The target is a putative amidohydrolase (omega amidase) from Bacillota: MDKIKVAAVQMPTVADKMENVRAVKDYLDKLKDYKPDFVVLPEMFCCPYQTSNFPVYAEKDGGPVWTQLSEYARQYGIYLIGGSVPEKDDQGSVYNTSYIFDRQGKQTGKHRKVHLFDIDIIGGQNF

The starting binder is a nanobody, numbered sequentially along its chain: QVQLVETGGGLVQAGGSLRLSCAASGNDSIVLARGWYRQAPGKQRELVAAILLFDELKYADSVQGRFTISRDNAKNAVYLQMNSLTPEDTAVYFCNAFTLGRSGSFRAVQYWGQGTQVTVSS

Here is the predicted structure of the unmutated complex.
Amino acid sequence: MDKIKVAAVQMPTVADKMENVRAVKDYLDKLKDYKPDFVVLPEMFCCPYQTSNFPVYAEKDGGPVWTQLSEYARQYGIYLIGGSVPEKDDQGSVYNTSYIFDRQGKQTGKHRKVHLFDIDIIGGQNF
Amino acid sequence: QVQLVETGGGLVQAGGSLRLSCAASGNDSIVLARGWYRQAPGKQRELVAAILLFDELKYADSVQGRFTISRDNAKNAVYLQMNSLTPEDTAVYFCNAFTLGRSGSFRAVQYWGQGTQVTVSS
């Protein structure tokens, strides 16, 4: 193969986080004949893009969304750039985080946008 | 933004060797692949060699076994060792970085160097 093949996914986002994650499989199935090297998901693909949603949808590193993206990368033999997802740390800070997986489903990169805000999960946004 | 600078081109006799270098600078992008492309006059730019994540290598069939792509992470540089050159290798060689931008929508972007001329005489 004499090309590097990249597919950028555009998808609507619904309120159910895991329904958004399952929808990724349908796009990957449509791409199988193209045989991409890289698949790029949208920013905040699993979360309606409003700041009030980020703390609610946020997961720690290695959570359910991370796990399913890792498995998709392995199953389809692709480098998966997981767009971005809300991530939280042990102190309750929320990040806009992109995970990158190799063809074996191993995470090869993790990149955070600038901190959106520190939050108390019970008490709301702190800026 | 990524900036790429190629060096090492020139004139060489058939059967000779050249080593191209590509230095990268910039700090807003996630590098997914680094590569070399070439364009002969009147022809389309074509992939010569690339390093993808985890050092997965791709080579054009026409250069397989003669050219070697490598990298030096400390210098943020990528190299193309070109052996057993023939006149058909004459082209402008472009360094390429395929990246993912960190700001905005995490969009895939390609960056190109200005190119370096390689001329192989009979």

All structures and binding outcomes described here are computed rather than measured.

The first trial makes the binder replacements Ile30→Asn and Ala33→Tyr in CDR1, which appear neutral for predicted binding. Ile30 rests against target Ile100 and His111, whereas polar Asn30 keeps no lasting contact. Tyr33 settles onto target Ile4, which alanine only grazes, so gain and loss may cancel. The starting design remains the current lead.

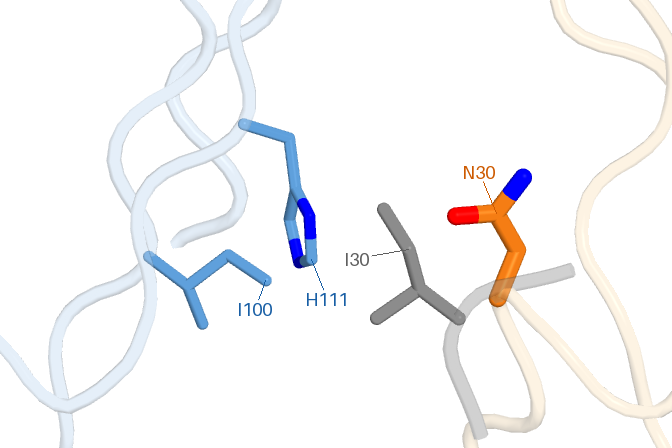
Ile30→Asn is shown beside target Ile100 and His111, with the old side chain gray, the new one orange and target residues blue. Here and below, any dashes link polar atoms that lie close in one sampled model; only those that persist from model to model count as bonds in the text.

Relative to the current lead, Leu32→Asn in CDR1 with Lys58→Arg in CDR2 seems to disfavor the modelled complex. Leu32 lies against target Phe38 and Ile81, while Lys58 hydrogen-bonds to the backbone of target Lys3 and forms a salt bridge with target Asp37. The variant cannot be placed reliably and is dropped. A polar amide plausibly suits those hydrophobic strand residues poorly.

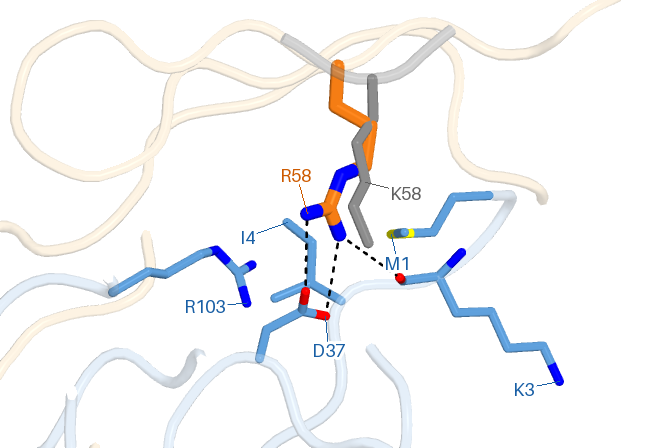
Lys58→Arg is shown with target Met1, Lys3, Ile4, Asp37 and Arg103.

In a word, the prediction for Phe98→Gly with Ser105→Arg, both in CDR3, is worse. Phe98 covers target Val6 and Phe38, while Ser105 merely brushes target Glu43. The new binding geometry is uncertain, but glycine may both uncover a nonpolar patch and loosen the loop. Neither replacement is kept.

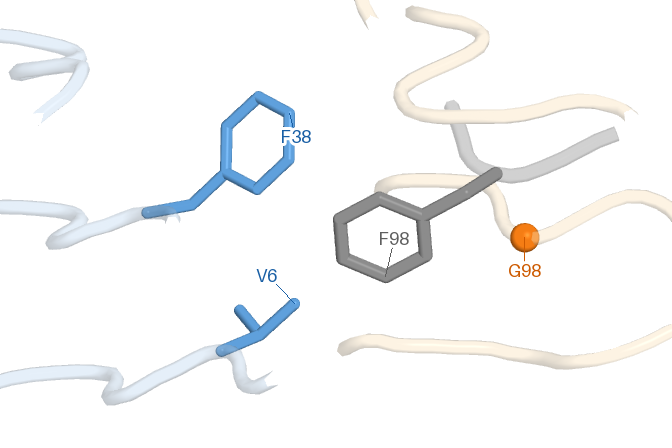
Phe98→Gly is shown with target Val6 and Phe38.

The expected effect of Ala50→Arg in CDR2 with Ala108→Asp in CDR3 is weaker binding. Ala50 sits against target Ile4, and Ala108 lightly touches target Val6. No dependable arrangement emerges for the variant, which is discarded. Larger, charged side chains may be hard to accommodate beside these aliphatic residues.

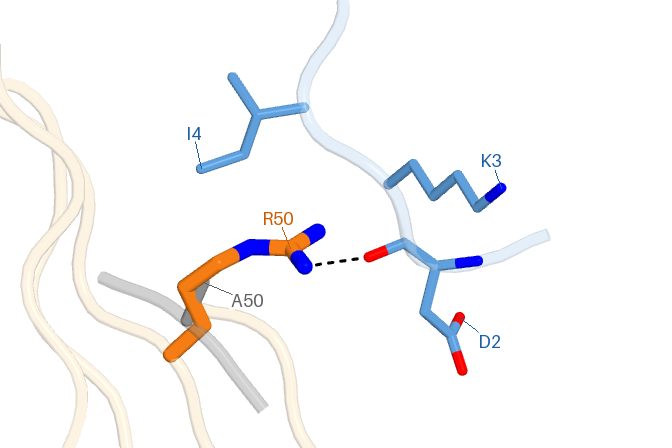
Ala50→Arg is shown with target Asp2, Lys3 and Ile4.

According to the calculations, Lys58→Arg with Ser105→Gly appears neutral. Arginine preserves lysine's bonds to target Lys3 and Asp37 but approaches the like charge of target Arg103, and glycine gives up only a marginal contact with target Glu43. The current lead stands. This tolerance of Arg58 suggests that Asn32 is the liability in the second trial.

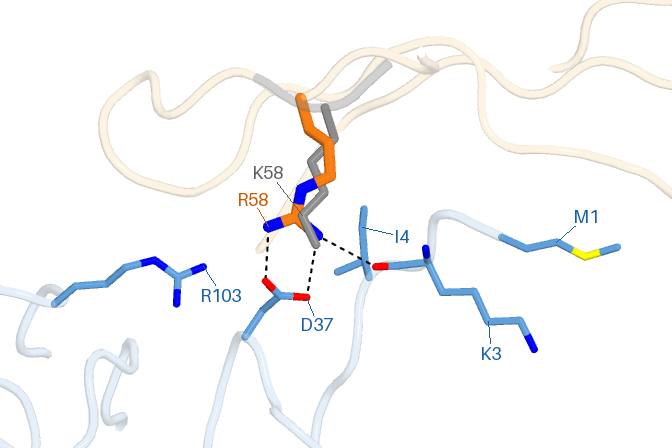
Lys58→Arg is shown among target Met1, Lys3, Ile4, Asp37 and Arg103.

Compared with the current lead, Lys58→Arg with Arg102→Leu in CDR3 seems to leave predicted complex formation unaffected. Arg102 skims target His111 and Lys113, whereas Leu102 packs against the former and hydrogen-bonds through its backbone to the latter. Arg58 keeps the salt bridge to target Asp37 but loses the bond to Lys3 and nears Arg103, perhaps offsetting that gain. The pair is not retained.

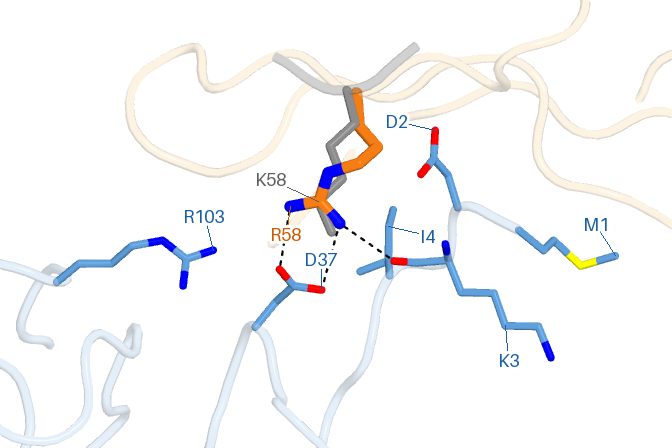
Lys58→Arg is shown with target Met1, Asp2, Lys3, Ile4, Asp37 and Arg103.

For Glu56→Ala in CDR2 with Phe106→Asn in CDR3, the one-word prediction is worse. Glu56 hydrogen-bonds to target Tyr79 and pairs with target Arg103, while Phe106 nestles among target Glu43, Ser84, Ser98 and Lys113. The variant has no well-defined placement and is set aside. Losing either the carboxylate or the broad aromatic surface could be responsible.

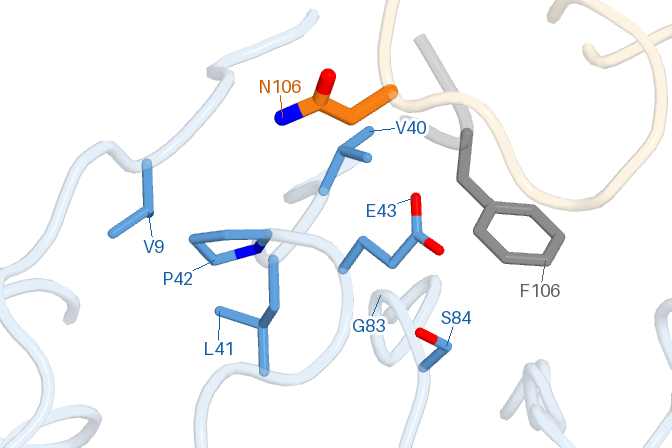
Phe106→Asn is shown with target residues including Glu43, Gly83 and Ser84.

Leu32→Tyr with Ser105→Lys is expected to make binding much weaker. The new contacts cannot be assigned with confidence. Tyrosine might bury an unpaired hydroxyl where leucine meets target Phe38 and Ile81, although a penalty from lysine, replacing a serine that hardly reaches target Glu43, cannot be excluded. The current lead is unchanged.

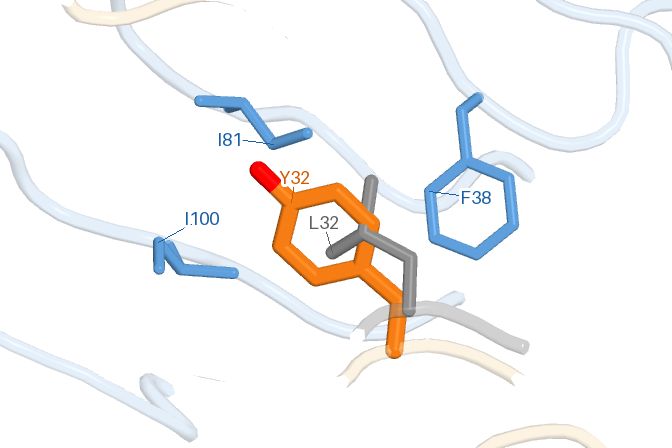
Leu32→Tyr is shown with target Phe38, Ile81 and Ile100.

As modelled, Leu32→Phe with Phe98→Tyr appears neutral. Phe32 retains leucine's contacts with target Phe38 and Ile81, while Tyr98 keeps target Val6 and exchanges Phe38 for Ile4. Binder position 32 can thus accept a ring in this setting, which argues against bulk alone explaining the preceding trial. Neither replacement is carried forward.

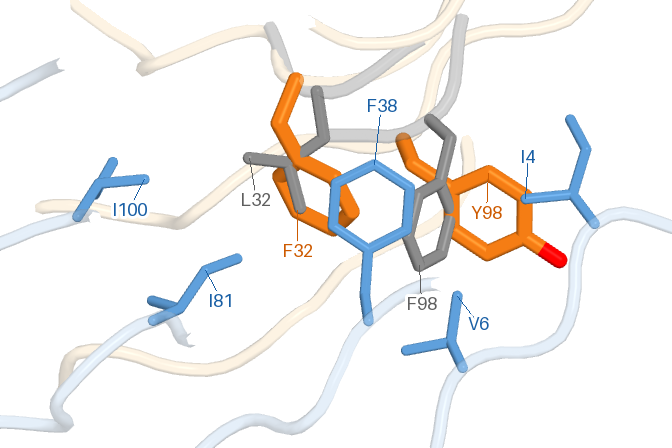
Leu32→Phe and Phe98→Tyr are shown with target Ile4, Val6, Phe38, Ile81 and Ile100.

Relative to the current lead, Ile30→Leu with Phe54→Ala in CDR2 seems to favor the predicted complex strongly. Leu30 meets target Ile100 and His111 just as isoleucine does. Phe54 lies against target Asp102 and Thr108, whereas Ala54 only grazes target Tyr79 and Asp102. The contacts do not explain so large a gain, though removing a hydrophobic ring may let the target aspartate stay better hydrated. This variant, with both replacements, becomes the current lead.

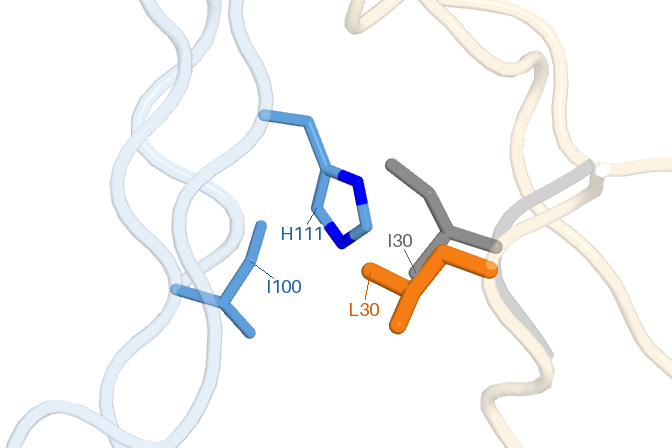
Ile30→Leu is shown with target Ile100 and His111.

Summed up in a word, the computed effect of Arg102→Gln with Gly104→His in CDR3 is neutral. In the current lead, Arg102 brushes target His111, Arg112 and Val114, and Gly104 has no persistent partner. Gln102 packs against and hydrogen-bonds to target His111, while His104 skims target Glu43 and Lys113. The new bond may simply replace one to water, and the pair is not adopted.

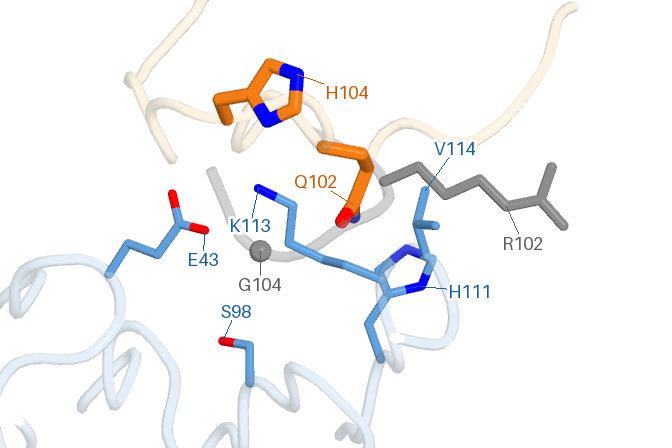
Arg102→Gln and Gly104→His are shown with target Glu43, Ser98, His111, Lys113 and Val114.

The predicted effect of the reversion Leu30→Ile with Lys58→Arg is stronger binding. Ile30 keeps target His111 but loses Ile100. Arg58 maintains the bonds to target Lys3 and Asp37 and adds packing against Met1, despite lying near Arg103. Elsewhere, binder Leu47 reaches target Ile4, and the backbones of binder Gly104 and Phe106 hydrogen-bond to target Lys113 and Glu43, respectively. Since Arg58 brings no gain in earlier pairings, any benefit from it probably depends on context. This design becomes the current lead.

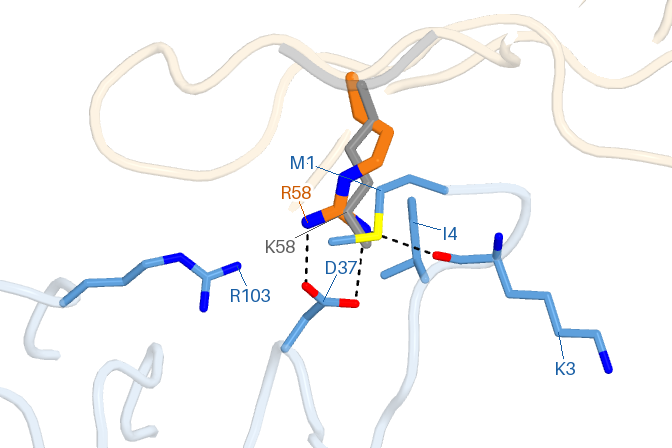
Lys58→Arg is shown beside target Met1, Lys3, Ile4, Asp37 and Arg103.

In the calculations, Asp55→Gly in CDR2 with Phe106→Tyr appears to compromise binding. Binder position 55 makes no stable contact in either form. Tyr106 gains hydrogen bonds to the backbones of target Asn96, His111 and Lys113, but loses the bond to Glu43 and the packing against His111. The new bonds may not repay the cost of dehydrating a hydroxyl, or glycine may loosen CDR2. The current lead is kept.

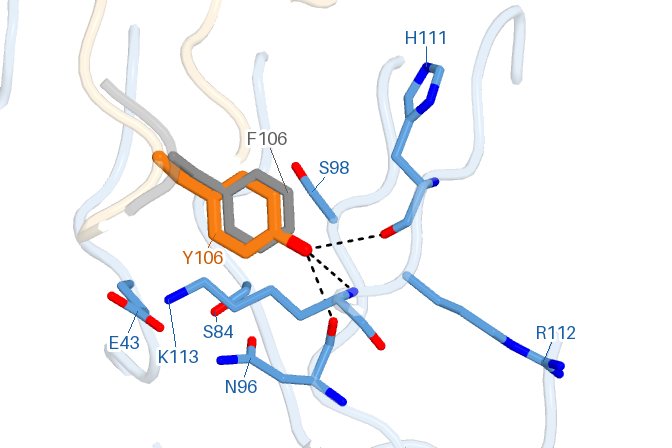
Phe106→Tyr is shown with target residues including Glu43, Asn96, His111 and Lys113.

Against the current lead, Leu32→Phe with Arg58→Trp seems to disfavor the modelled complex. Phe32 again preserves the contacts with target Phe38 and Ile81. Trp58 lies against target Met1 and Asp2 and bonds to the Met1 backbone, but forfeits the Asp37 salt bridge and the Lys3 hydrogen bond. Given the earlier tolerance of Phe32, these losses are the likelier cause. The variant is dropped.

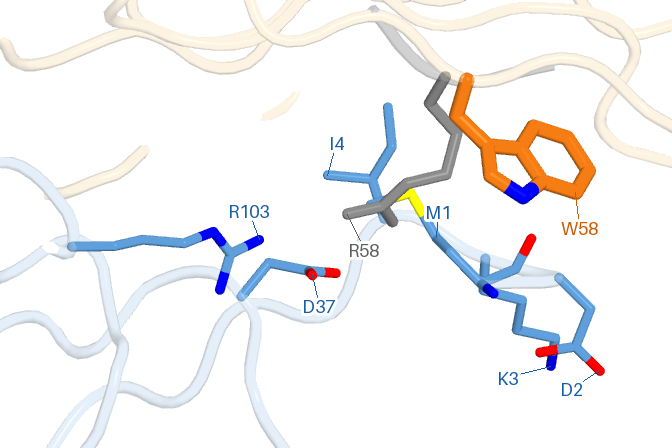
Arg58→Trp is shown with target Met1, Asp2, Lys3, Ile4, Asp37 and Arg103.

For Ser103→Asp with Phe106→Tyr, both in CDR3, the prediction in a word is worse. Neither residue at binder position 103 engages the target steadily. Tyr106 touches target Glu43, Gly83 and Ser98 but loses Ser84, Asn96, His111 and Lys113, and the loop's backbone bonds to target Glu43 and Lys113 disappear. The pair is rejected. A setback with two different partners implicates tyrosine, although it is never tested alone.

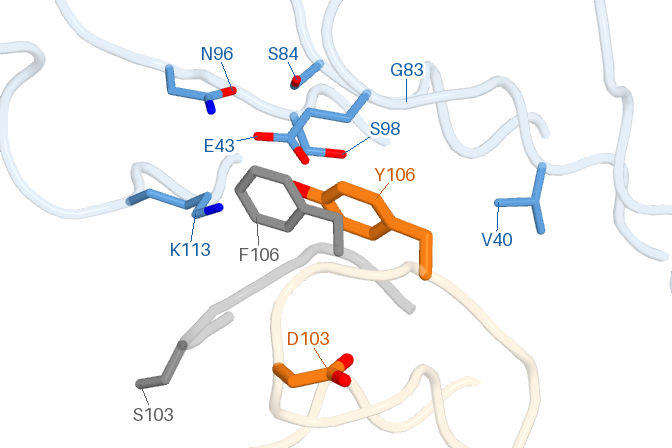
Phe106→Tyr and Ser103→Asp are shown with target residues including Glu43, Gly83, Ser98 and Lys113.

The best design overall carries Phe54→Ala and Lys58→Arg and is predicted to bind far better than the start: QVQLVETGGGLVQAGGSLRLSCAASGNDSIVLARGWYRQAPGKQRELVAAILLADELRYADSVQGRFTISRDNAKNAVYLQMNSLTPEDTAVYFCNAFTLGRSGSFRAVQYWGQGTQVTVSS

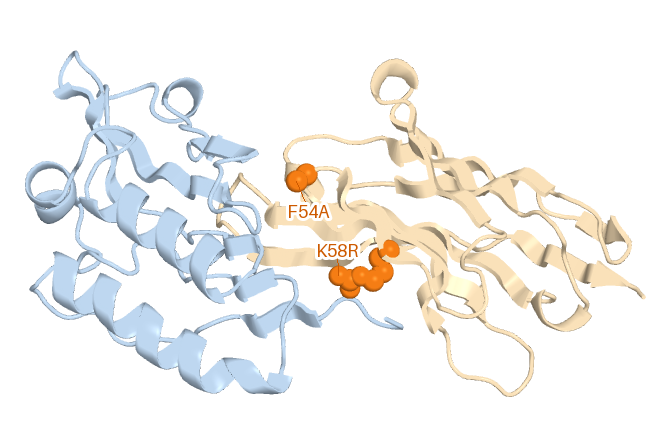
The final complex is shown with the target pale blue, the binder pale orange and the changed side chains, Ala54 and Arg58, as orange spheres.

The predictions favor a binder that covers the target's hydrophobic strands with nonpolar side chains. In the confidently modelled final interface, binder Leu32, Leu52, Leu53, Phe98 and Leu100 together cover target Val6, Phe38, Tyr79 and Ile81, while framework Leu47 meets the target's N-terminal loop. Isoleucine or leucine at binder position 30 suits target His111, and phenylalanine is preferred at position 106, among target Glu43, Ser98 and Lys113. Charged residues complete the interface: binder Glu56 pairs with target Arg103, and a positive side chain at 58 pairs with target Asp37. A small residue at binder position 54 accompanies both improvements, although its effect is never isolated.

With the caution that every replacement is tested in a pair, the predictions disfavor binders carrying polar side chains at 32 or 106, charges at 50 and 108, glycine at 98, or tryptophan at 58.